Client: What is the target?

Consultant: It is 8-oxo-dGTP diphosphatase from Bacteroidota, possibly just one domain of it. The binder is an antibody Fv.

Client: The target sequence is: MTEVVCAIILNPESKIFAARRAPGKSFAGYWEFPGGKIEEGEKGADALQRELQEELGLDLEIGPSLHAVNWENKTGVFQLEAFICESDLEGMVLQDHDEWGWFEIEDLLEIEMMIADLALLPYLDKYLSQQ

The starting antibody is: VH: DVQLQESGPSLVKPSQTLSLTCSVTGDSITGKAWSWIRKFPGNRLEYMGYVRNEETTYYNPSLKSRISITRDTSKNQYYLDLNSVTTEDTATYYCANYGLGYWGQGTLVTVSA VL: DIVLTQSPATLSVTPGNSVSLSCRASQSIEMSLHWYQQKSHESPRLLIKFVYFRESGIPSRFSGSGSGTDFTLSINSVETEDFGMYFCQQAATENWTFGGGTKLEIK

Computed backbone of the complex, before any changes:
Amino acid sequence: MTEVVCAIILNPESKIFAARRAPGKSFAGYWEFPGGKIEEGEKGADALQRELQEELGLDLEIGPSLHAVNWENKTGVFQLEAFICESDLEGMVLQDHDEWGWFEIEDLLEIEMMIADLALLPYLDKYLSQQ
Amino acid sequence: DVQLQESGPSLVKPSQTLSLTCSVTGDSITGKAWSWIRKFPGNRLEYMGYVRNEETTYYNPSLKSRISITRDTSKNQYYLDLNSVTTEDTATYYCANYGLGYWGQGTLVTVSA
Amino acid sequence: DIVLTQSPATLSVTPGNSVSLSCRASQSIEMSLHWYQQKSHESPRLLIKFVYFRESGIPSRFSGSGSGTDFTLSINSVETEDFGMYFCQQAATENWTFGGGTKLEIK
């Protein structure tokens, strides 16, 4: 099983960060939550912190785990675990994405999001309704 | 608004290749993934696969040795080729975007001697 | 493959009444379930993604619920334009599969 982590970054208005995959990447032009694979010997939160530095140039405090979804594709079984983060994104520099924005869940359902990331939305919806 | 339209033969003989075109208007096919789906007599739907680019495709395992989905970005079209058809391949074929929110009208293809 | 079993196969209803359509998955798909409508001589129309998120333009009388293996599409106060076929689809794996459909018809 390949373990993947992502950050669901919220601003003070509880809008959700998403970024569009840059040209030259698989599924370029699709939107996602930033993150990546957990490396050998790495804990999920540490992997996510590394990925956020690499992709966004940010050192964010990694909040609670929201949910982990499993999915299967032709290369195997994957697990995507999402962590809640909070930030205004000051000083962000995109490395692997060519656009970004703040969204509500309704907006994310209308743009071309990666399918595994969309599977997190019901759990995020519940989380936000409890805040 | 994105619109998709299938075109191709309505009759194909067994053992031949079924070849269909999907013409996309209202958006560029570049940078997005595009699907083929078919509906058999009796209302059974089957997801056939998608193409994103020449390096990123998905094919339903039941079809993988027979199916090819390709694209031509200069024409804003993508294509289905299904080799070695039998009468079991008789179906209405649909093109659609990756998320299956936009569908073509569908084209009935009959495989008959 | 993940098998989706829809029931009933046919559901007869008088307009104005409410109905529920069932979709059962052969294994847990969590919340990765979508609903489609297909009227005669039309293409499928995406109604609901991920159990309960309605697509733009879908009337609020359509709603979805469930998780894991058991899912329901509810249509409150059925209107005459609602008659047709309804399909569920799982997106928990790359090999997407559809249910066999429920025909909603006038009683």

Where does it sit?

Consultant: The heavy chain faces target residues F27 to Y30. The light chain covers a strand and loop from H67 to K74 and a largely helical surface between I105 and D125. Numbering is sequential along each chain, with no antibody scheme applied. All structures and binding effects here are computed, and would need experiments to confirm them.

Client: Is the light-chain K49->Y variant predicted to bind worse than the starting design?

Consultant: Yes, far worse. This framework lysine lies against target L109 and hydrogen bonds to its backbone. With tyrosine, the antibody has no reliable placement. A rigid ring probably cannot reproduce the reach of a slender, flexible lysine.

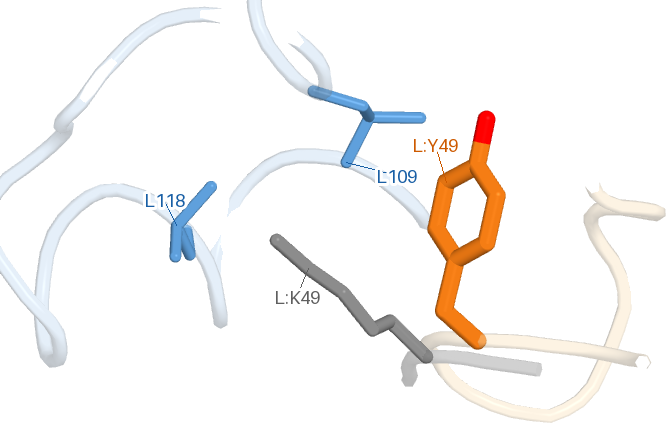
Light-chain K49->Y near target L109 and L118, with the old side chain gray, the new one orange and target residues blue. In every panel, a dashed line is a polar contact in that particular model; some don't hold up in repeat predictions, and the text doesn't count them.

Client: How does light-chain Y52->R look for binding?

Consultant: Poor; predicted binding deteriorates. In CDR-L2, the tyrosine rests on target P122 and hydrogen bonds to its backbone and to D125. Arginine keeps the backbone bond and forms a salt bridge with D125, but stops packing against the proline. That suggests nonpolar contact with P122 is worth more than the charge pair.

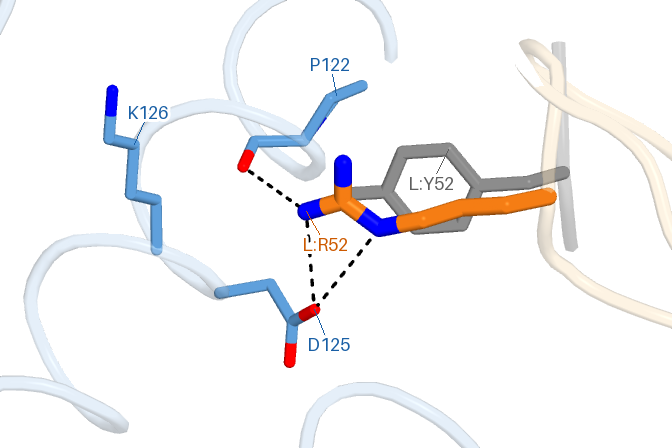
Light-chain Y52->R beside target P122, D125 and K126.

Client: Is the heavy-chain Y50->A variant worth pursuing?

Consultant: Not for binding, which is predicted to stay about the same. This CDR-H2 tyrosine only grazes target F27, and alanine makes no lasting contact, so there seems little to lose. The starting design remains the baseline.

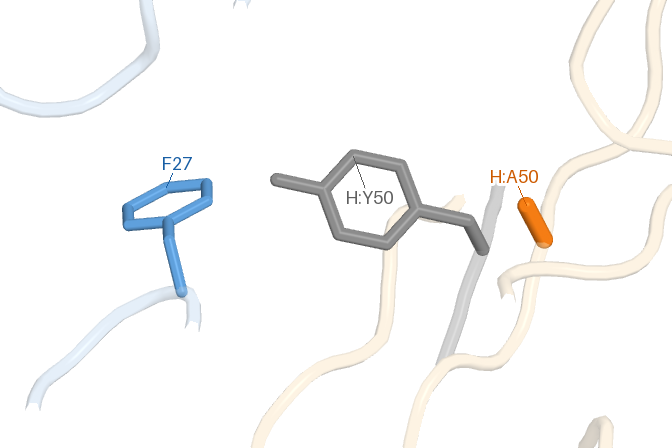
Heavy-chain Y50->A near target F27.

Client: Is a variant with heavy-chain N97->Y and Y98->R plus light-chain F50->L and F53->R expected to be worse than the baseline?

Consultant: Yes, much worse, and no dependable complex emerges. In the baseline's CDR-H3, N97 makes no stable contact and Y98 leans on target Y30. In CDR-L2, F50 covers target L118 and A119, while F53 lies across I105, L109, L121, P122 and D125. Removing aromatic rings from that mostly hydrophobic surface is a plausible cause, but the substitutions cannot be separated here.

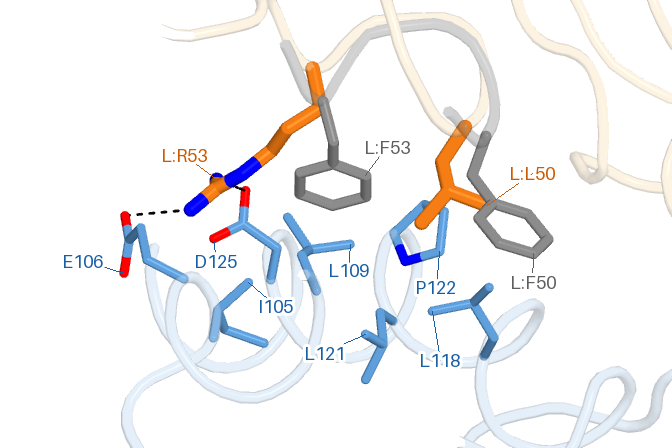
Light-chain F53->R and F50->L by target I105, L109, L118, L121 and P122.

Client: How do heavy-chain Y50->F, T56->V and Y98->V look together with light-chain S32->I?

Consultant: Poor; modelled binding weakens. On the heavy chain, position 50 loses its faint touch on target F27, valine at 56 meets F27 as threonine did, and position 98 lets go of target Y30. The light-chain isoleucine, in CDR-L1, presses on target A119, which serine only brushed. That added contact does not rescue the set, and no single substitution can be blamed.

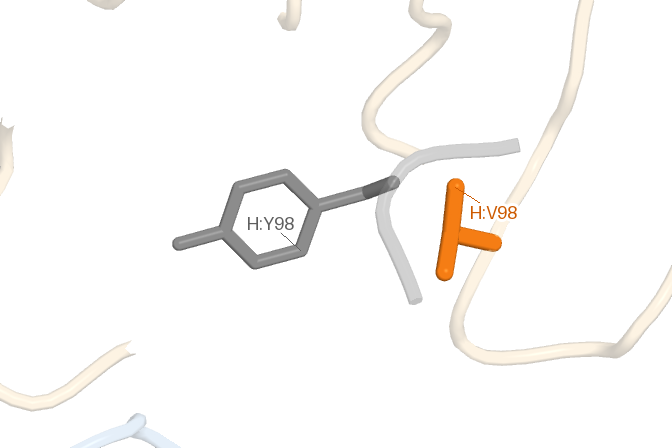
Heavy-chain Y98->V, with the old binder laid onto the new pose and no target residue close enough to draw.

Client: Is light-chain F53->R worth pursuing alone?

Consultant: No, it is predicted to bind far worse, with no credible docking. Phenylalanine spans the hydrophobic patch of target I105, L109, L121 and P122. Arginine would put a charge against those side chains, and nearby D125 evidently does not compensate. This substitution could by itself explain the loss in the earlier combination containing it.

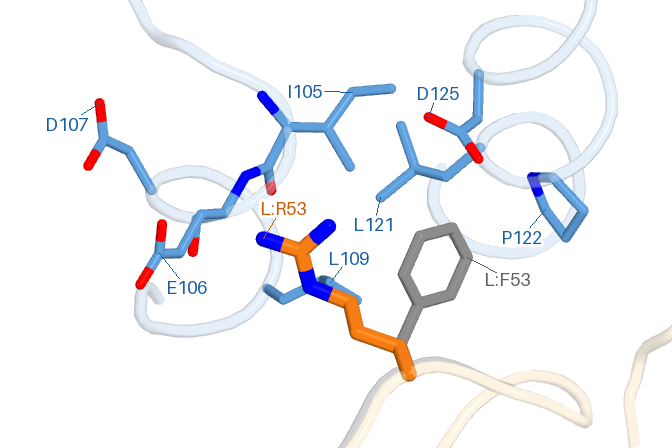
Light-chain F53->R, laid onto the earlier design's pose, among target I105, L109, L121, P122 and D125.

Client: Is the light-chain E30->V variant worse than the baseline?

Consultant: Yes, the prediction is far worse. The CDR-L1 glutamate hydrogen bonds to target H67 and Y123, and with valine the model finds no settled arrangement. A short, branched, nonpolar side chain is probably a poor neighbor for those polar groups.

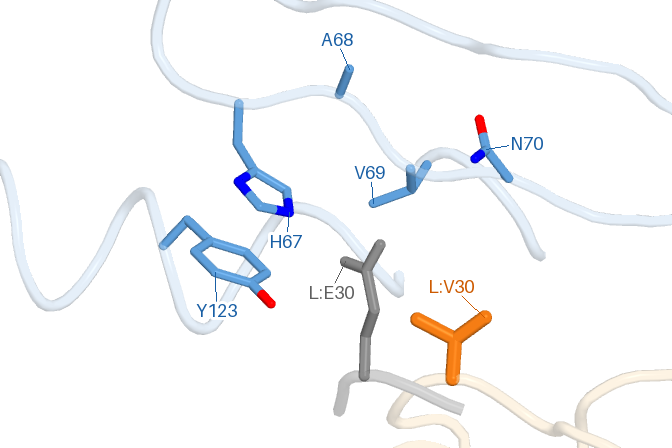
Light-chain E30->V near target H67 through N70 and Y123.

Client: How does a variant with heavy-chain K32->R and T57->R plus light-chain S56->F and E94->Q look?

Consultant: Very poor; computed binding falls sharply. Heavy-chain position 32 gains a faint contact with target E112, heavy-chain 57 loses one with K74, and light-chain 56 stays out of contact. The largest change is in CDR-L3, where E94 pairs backbone to backbone with target E72, rests against N73 and hydrogen bonds to the K74 backbone. Glutamine keeps none of this. Losing even the backbone pairing suggests the loop shifts, though any of the substitutions could contribute.

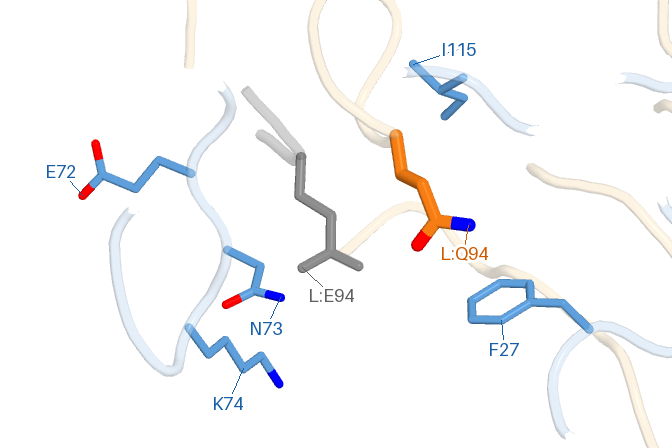
Light-chain E94->Q near target E72, N73 and K74.

Client: Is the light-chain S32->D variant worth pursuing?

Consultant: No, it is expected to bind far worse. Serine just brushes target A119, and aspartate leaves the complex without a trustworthy pose. The likely cost is a charge confined against a nonpolar surface. Even a position with little contact can restrict what fits.

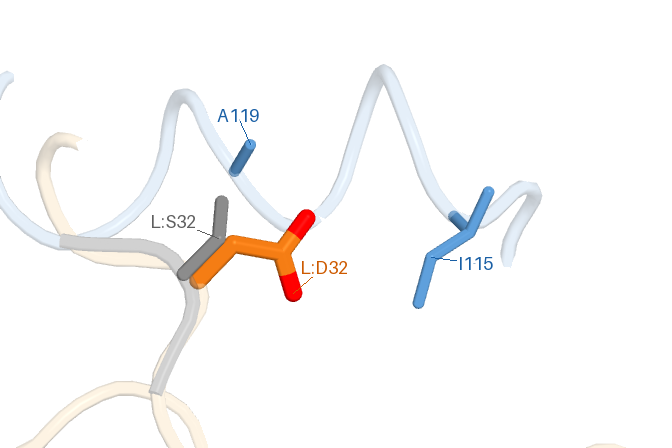
Light-chain S32->D, laid onto the earlier design's pose, near target I115 and A119.

Client: Is the heavy-chain A33->V variant worse than the baseline?

Consultant: No, it is predicted to be about equivalent. In CDR-H1, alanine only skims target Y30. Valine nestles against F27 and Y30, and its backbone hydrogen bonds to Y30. However, heavy-chain Y98 loses its own contact with Y30, so gain and loss may cancel. The baseline stays.

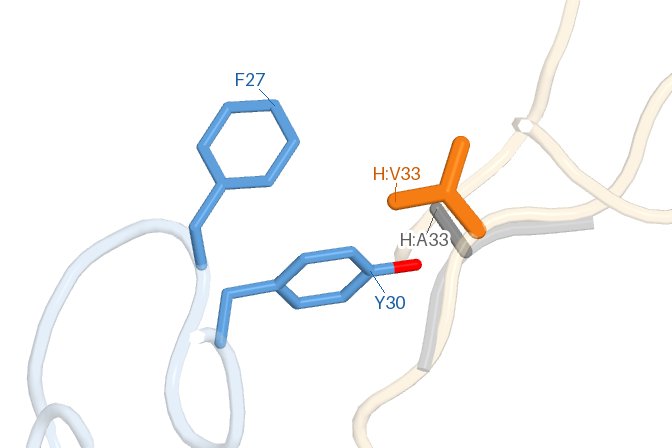
Heavy-chain A33->V beside target F27 and Y30.

Client: How does heavy-chain Y98->N look for binding?

Consultant: Promising: predicted binding improves, and this becomes the baseline. Tyrosine lay against target Y30, whereas asparagine only grazes E112. Those contacts do not explain the gain. A smaller polar residue may let neighboring loops settle better, but that is conjecture.

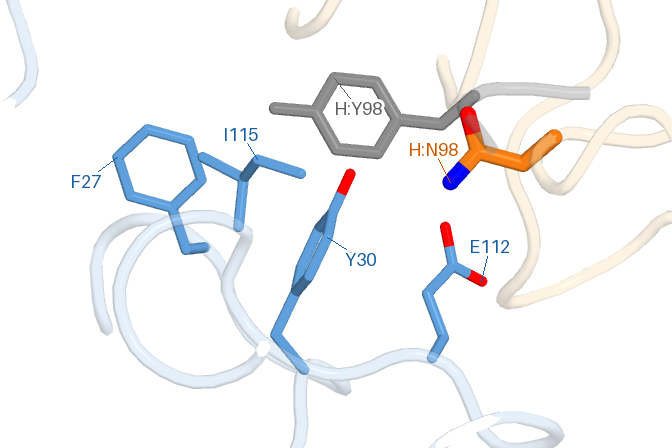
Heavy-chain Y98->N near target F27, Y30, E112 and I115.

Client: Is the heavy-chain R52->H variant worth pursuing?

Consultant: Yes, it is predicted to bind better, and it is carried forward alongside Y98->N. In the baseline, this CDR-H2 arginine hydrogen bonds to the target A28 backbone, lies along G29 and Y30, and forms a salt bridge with E112. Histidine gives up the bridge but keeps the A28 bond and fits against F27, A28 and Y30.

Its heavy-chain neighbors adjust too: K32 meets E112, Y50 settles on F27, and the A33 backbone switches its hydrogen bond from E112 to Y30. A compact ring seems to suit this aromatic stretch better than a long charged chain.

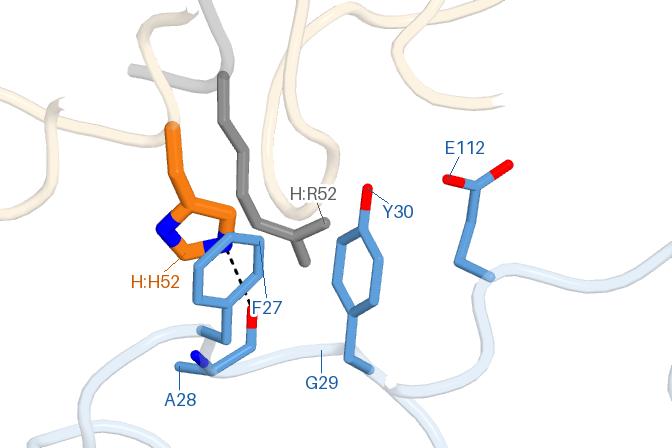
Heavy-chain R52->H by target F27 through Y30 and E112.

Client: Is a variant with heavy-chain A33->S and T56->I plus light-chain E30->D and T93->S worse than the baseline?

Consultant: Yes, it is modelled as worse. Heavy-chain S33 hydrogen bonds to target Y30 but lacks alanine's contact with F27, while I56 reaches S26 as well as F27. Light-chain D30 keeps the bonds to target H67 and Y123 and adds packing against Y123. S93, like threonine, stays at the fringe of W71 and E72. Heavy-chain H52 also slips off target A28, so a disturbed fit there is possible, but the cause is unresolved. The baseline is unchanged.

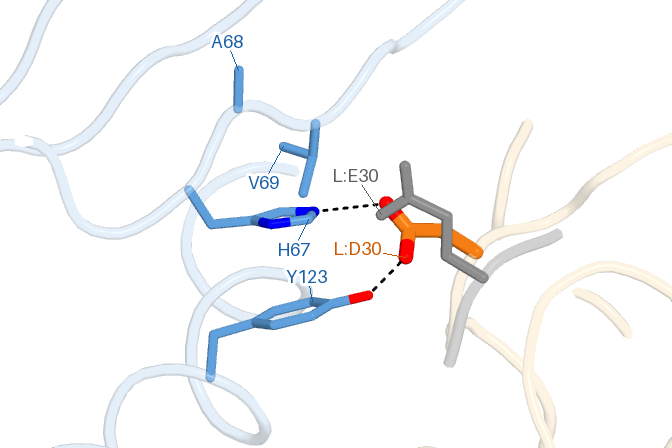
Light-chain E30->D near target H67, A68, V69 and Y123.

Client: How do light-chain E30->Q, Y52->I, A91->S and T93->S look together?

Consultant: Promising: computed binding improves, and the whole set joins the baseline. Q30 trades glutamate's hydrogen bonds for loose contact with target H67 through N70 and Y123. I52 keeps the packing on P122 and drops the bond to D125. Those bonds are therefore dispensable in this setting.

In CDR-L3, A91 only skimmed target W71 and I115, whereas S91 rests on I115 and hydrogen bonds to W71 through its backbone. Light-chain A92 gains a backbone pairing with E72, and position 93 stays peripheral. Closer fit along the target strand may explain the gain, but no substitution earns the credit alone.

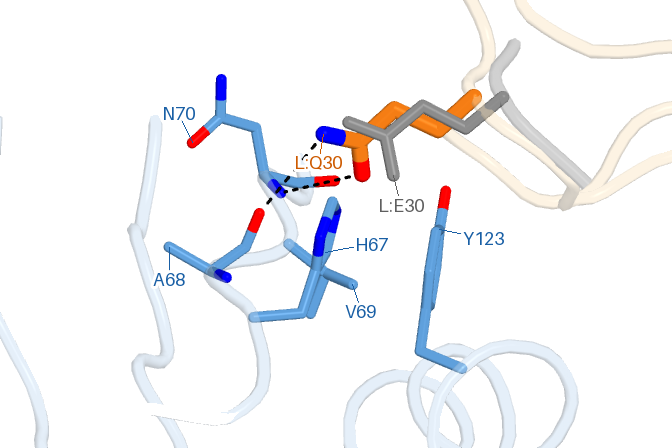
Light-chain E30->Q near target H67 through N70 and Y123.

Client: Is heavy-chain A33->V worth pursuing on this baseline?

Consultant: Not for binding; the prediction is again about unchanged. Valine keeps the backbone bond to target Y30 and adds packing against F27 and Y30. Heavy-chain N98 gains a hydrogen bond to Y30 and light-chain Q27 one to E72, but heavy-chain K64 comes close to the similarly charged target K74. That might offset the gains, and alanine stays.

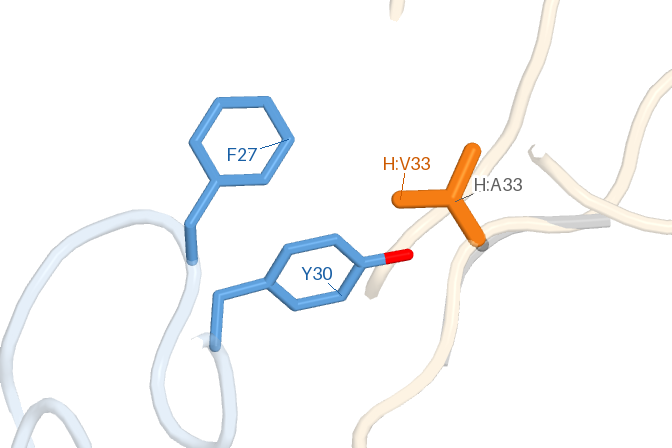
Heavy-chain A33->V against target F27 and Y30.

Client: Is the heavy-chain G31->N variant worse than the baseline?

Consultant: No, the two are predicted to be roughly equivalent. The CDR-H1 glycine lightly touches target A28, G29 and Y30, while asparagine rests on A28. That exchange apparently offers little, and glycine is kept.

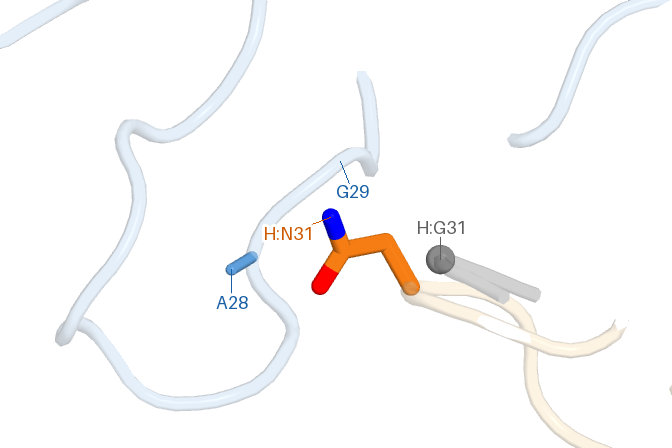
Heavy-chain G31->N beside target A28 and G29.

Client: How does light-chain I52->V with F53->R, S91->L and E94->Q look?

Consultant: Very poor; predicted binding deteriorates steeply, with no reliable pose. In the baseline, I52 meets target P122, F53 covers the hydrophobic patch, S91 engages W71 and I115, and E94 follows W71 through K74. F53->R was very damaging alone and may suffice here, so this says little about the others.

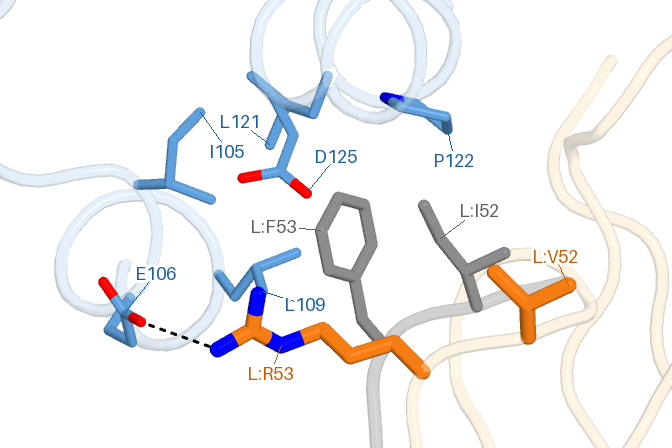
Light-chain F53->R and I52->V near target I105, L109, L121, P122 and D125.

Client: Which design comes out best overall?

Consultant: The one with heavy-chain R52->H and Y98->N and light-chain E30->Q, Y52->I, A91->S and T93->S. It is predicted to bind far better than the start, with a confidently modelled interface.

Its sequence is: VH: DVQLQESGPSLVKPSQTLSLTCSVTGDSITGKAWSWIRKFPGNRLEYMGYVHNEETTYYNPSLKSRISITRDTSKNQYYLDLNSVTTEDTATYYCANNGLGYWGQGTLVTVSA VL: DIVLTQSPATLSVTPGNSVSLSCRASQSIQMSLHWYQQKSHESPRLLIKFVIFRESGIPSRFSGSGSGTDFTLSINSVETEDFGMYFCQQSASENWTFGGGTKLEIK

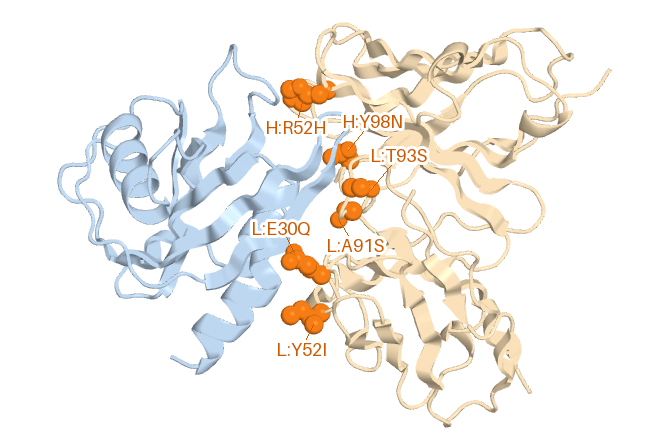
The whole final complex, with the target pale blue, the binder pale orange and side chains that differ from the start as orange spheres.

Client: So what does this target want from a binder?

Consultant: On the helical surface, the predictions favor hydrophobic cover from the light chain: aromatic F53 over target I105, L109, L121 and P122, F50 over L118 and A119, and M31 and I52 against P122. Light-chain K49 supplies a flexible hydrogen bond donor for the L109 backbone.

Along target W71 to K74, they favor backbone hydrogen bonds from light-chain S91, A92 and E94, with a polar residue at light-chain 30 near H67 and Y123. Around target F27 to Y30, they favor a compact histidine at heavy-chain 52, supported by A33, Y50 and T56, and asparagine over tyrosine at heavy-chain 98.

They argue against arginine at light-chain 52 or 53, aspartate at light-chain 32, valine at light-chain 30 and tyrosine at light-chain 49. Light-chain E94->Q is suspect, though never isolated. Salt bridges and extra contacts do not by themselves promise better predicted binding.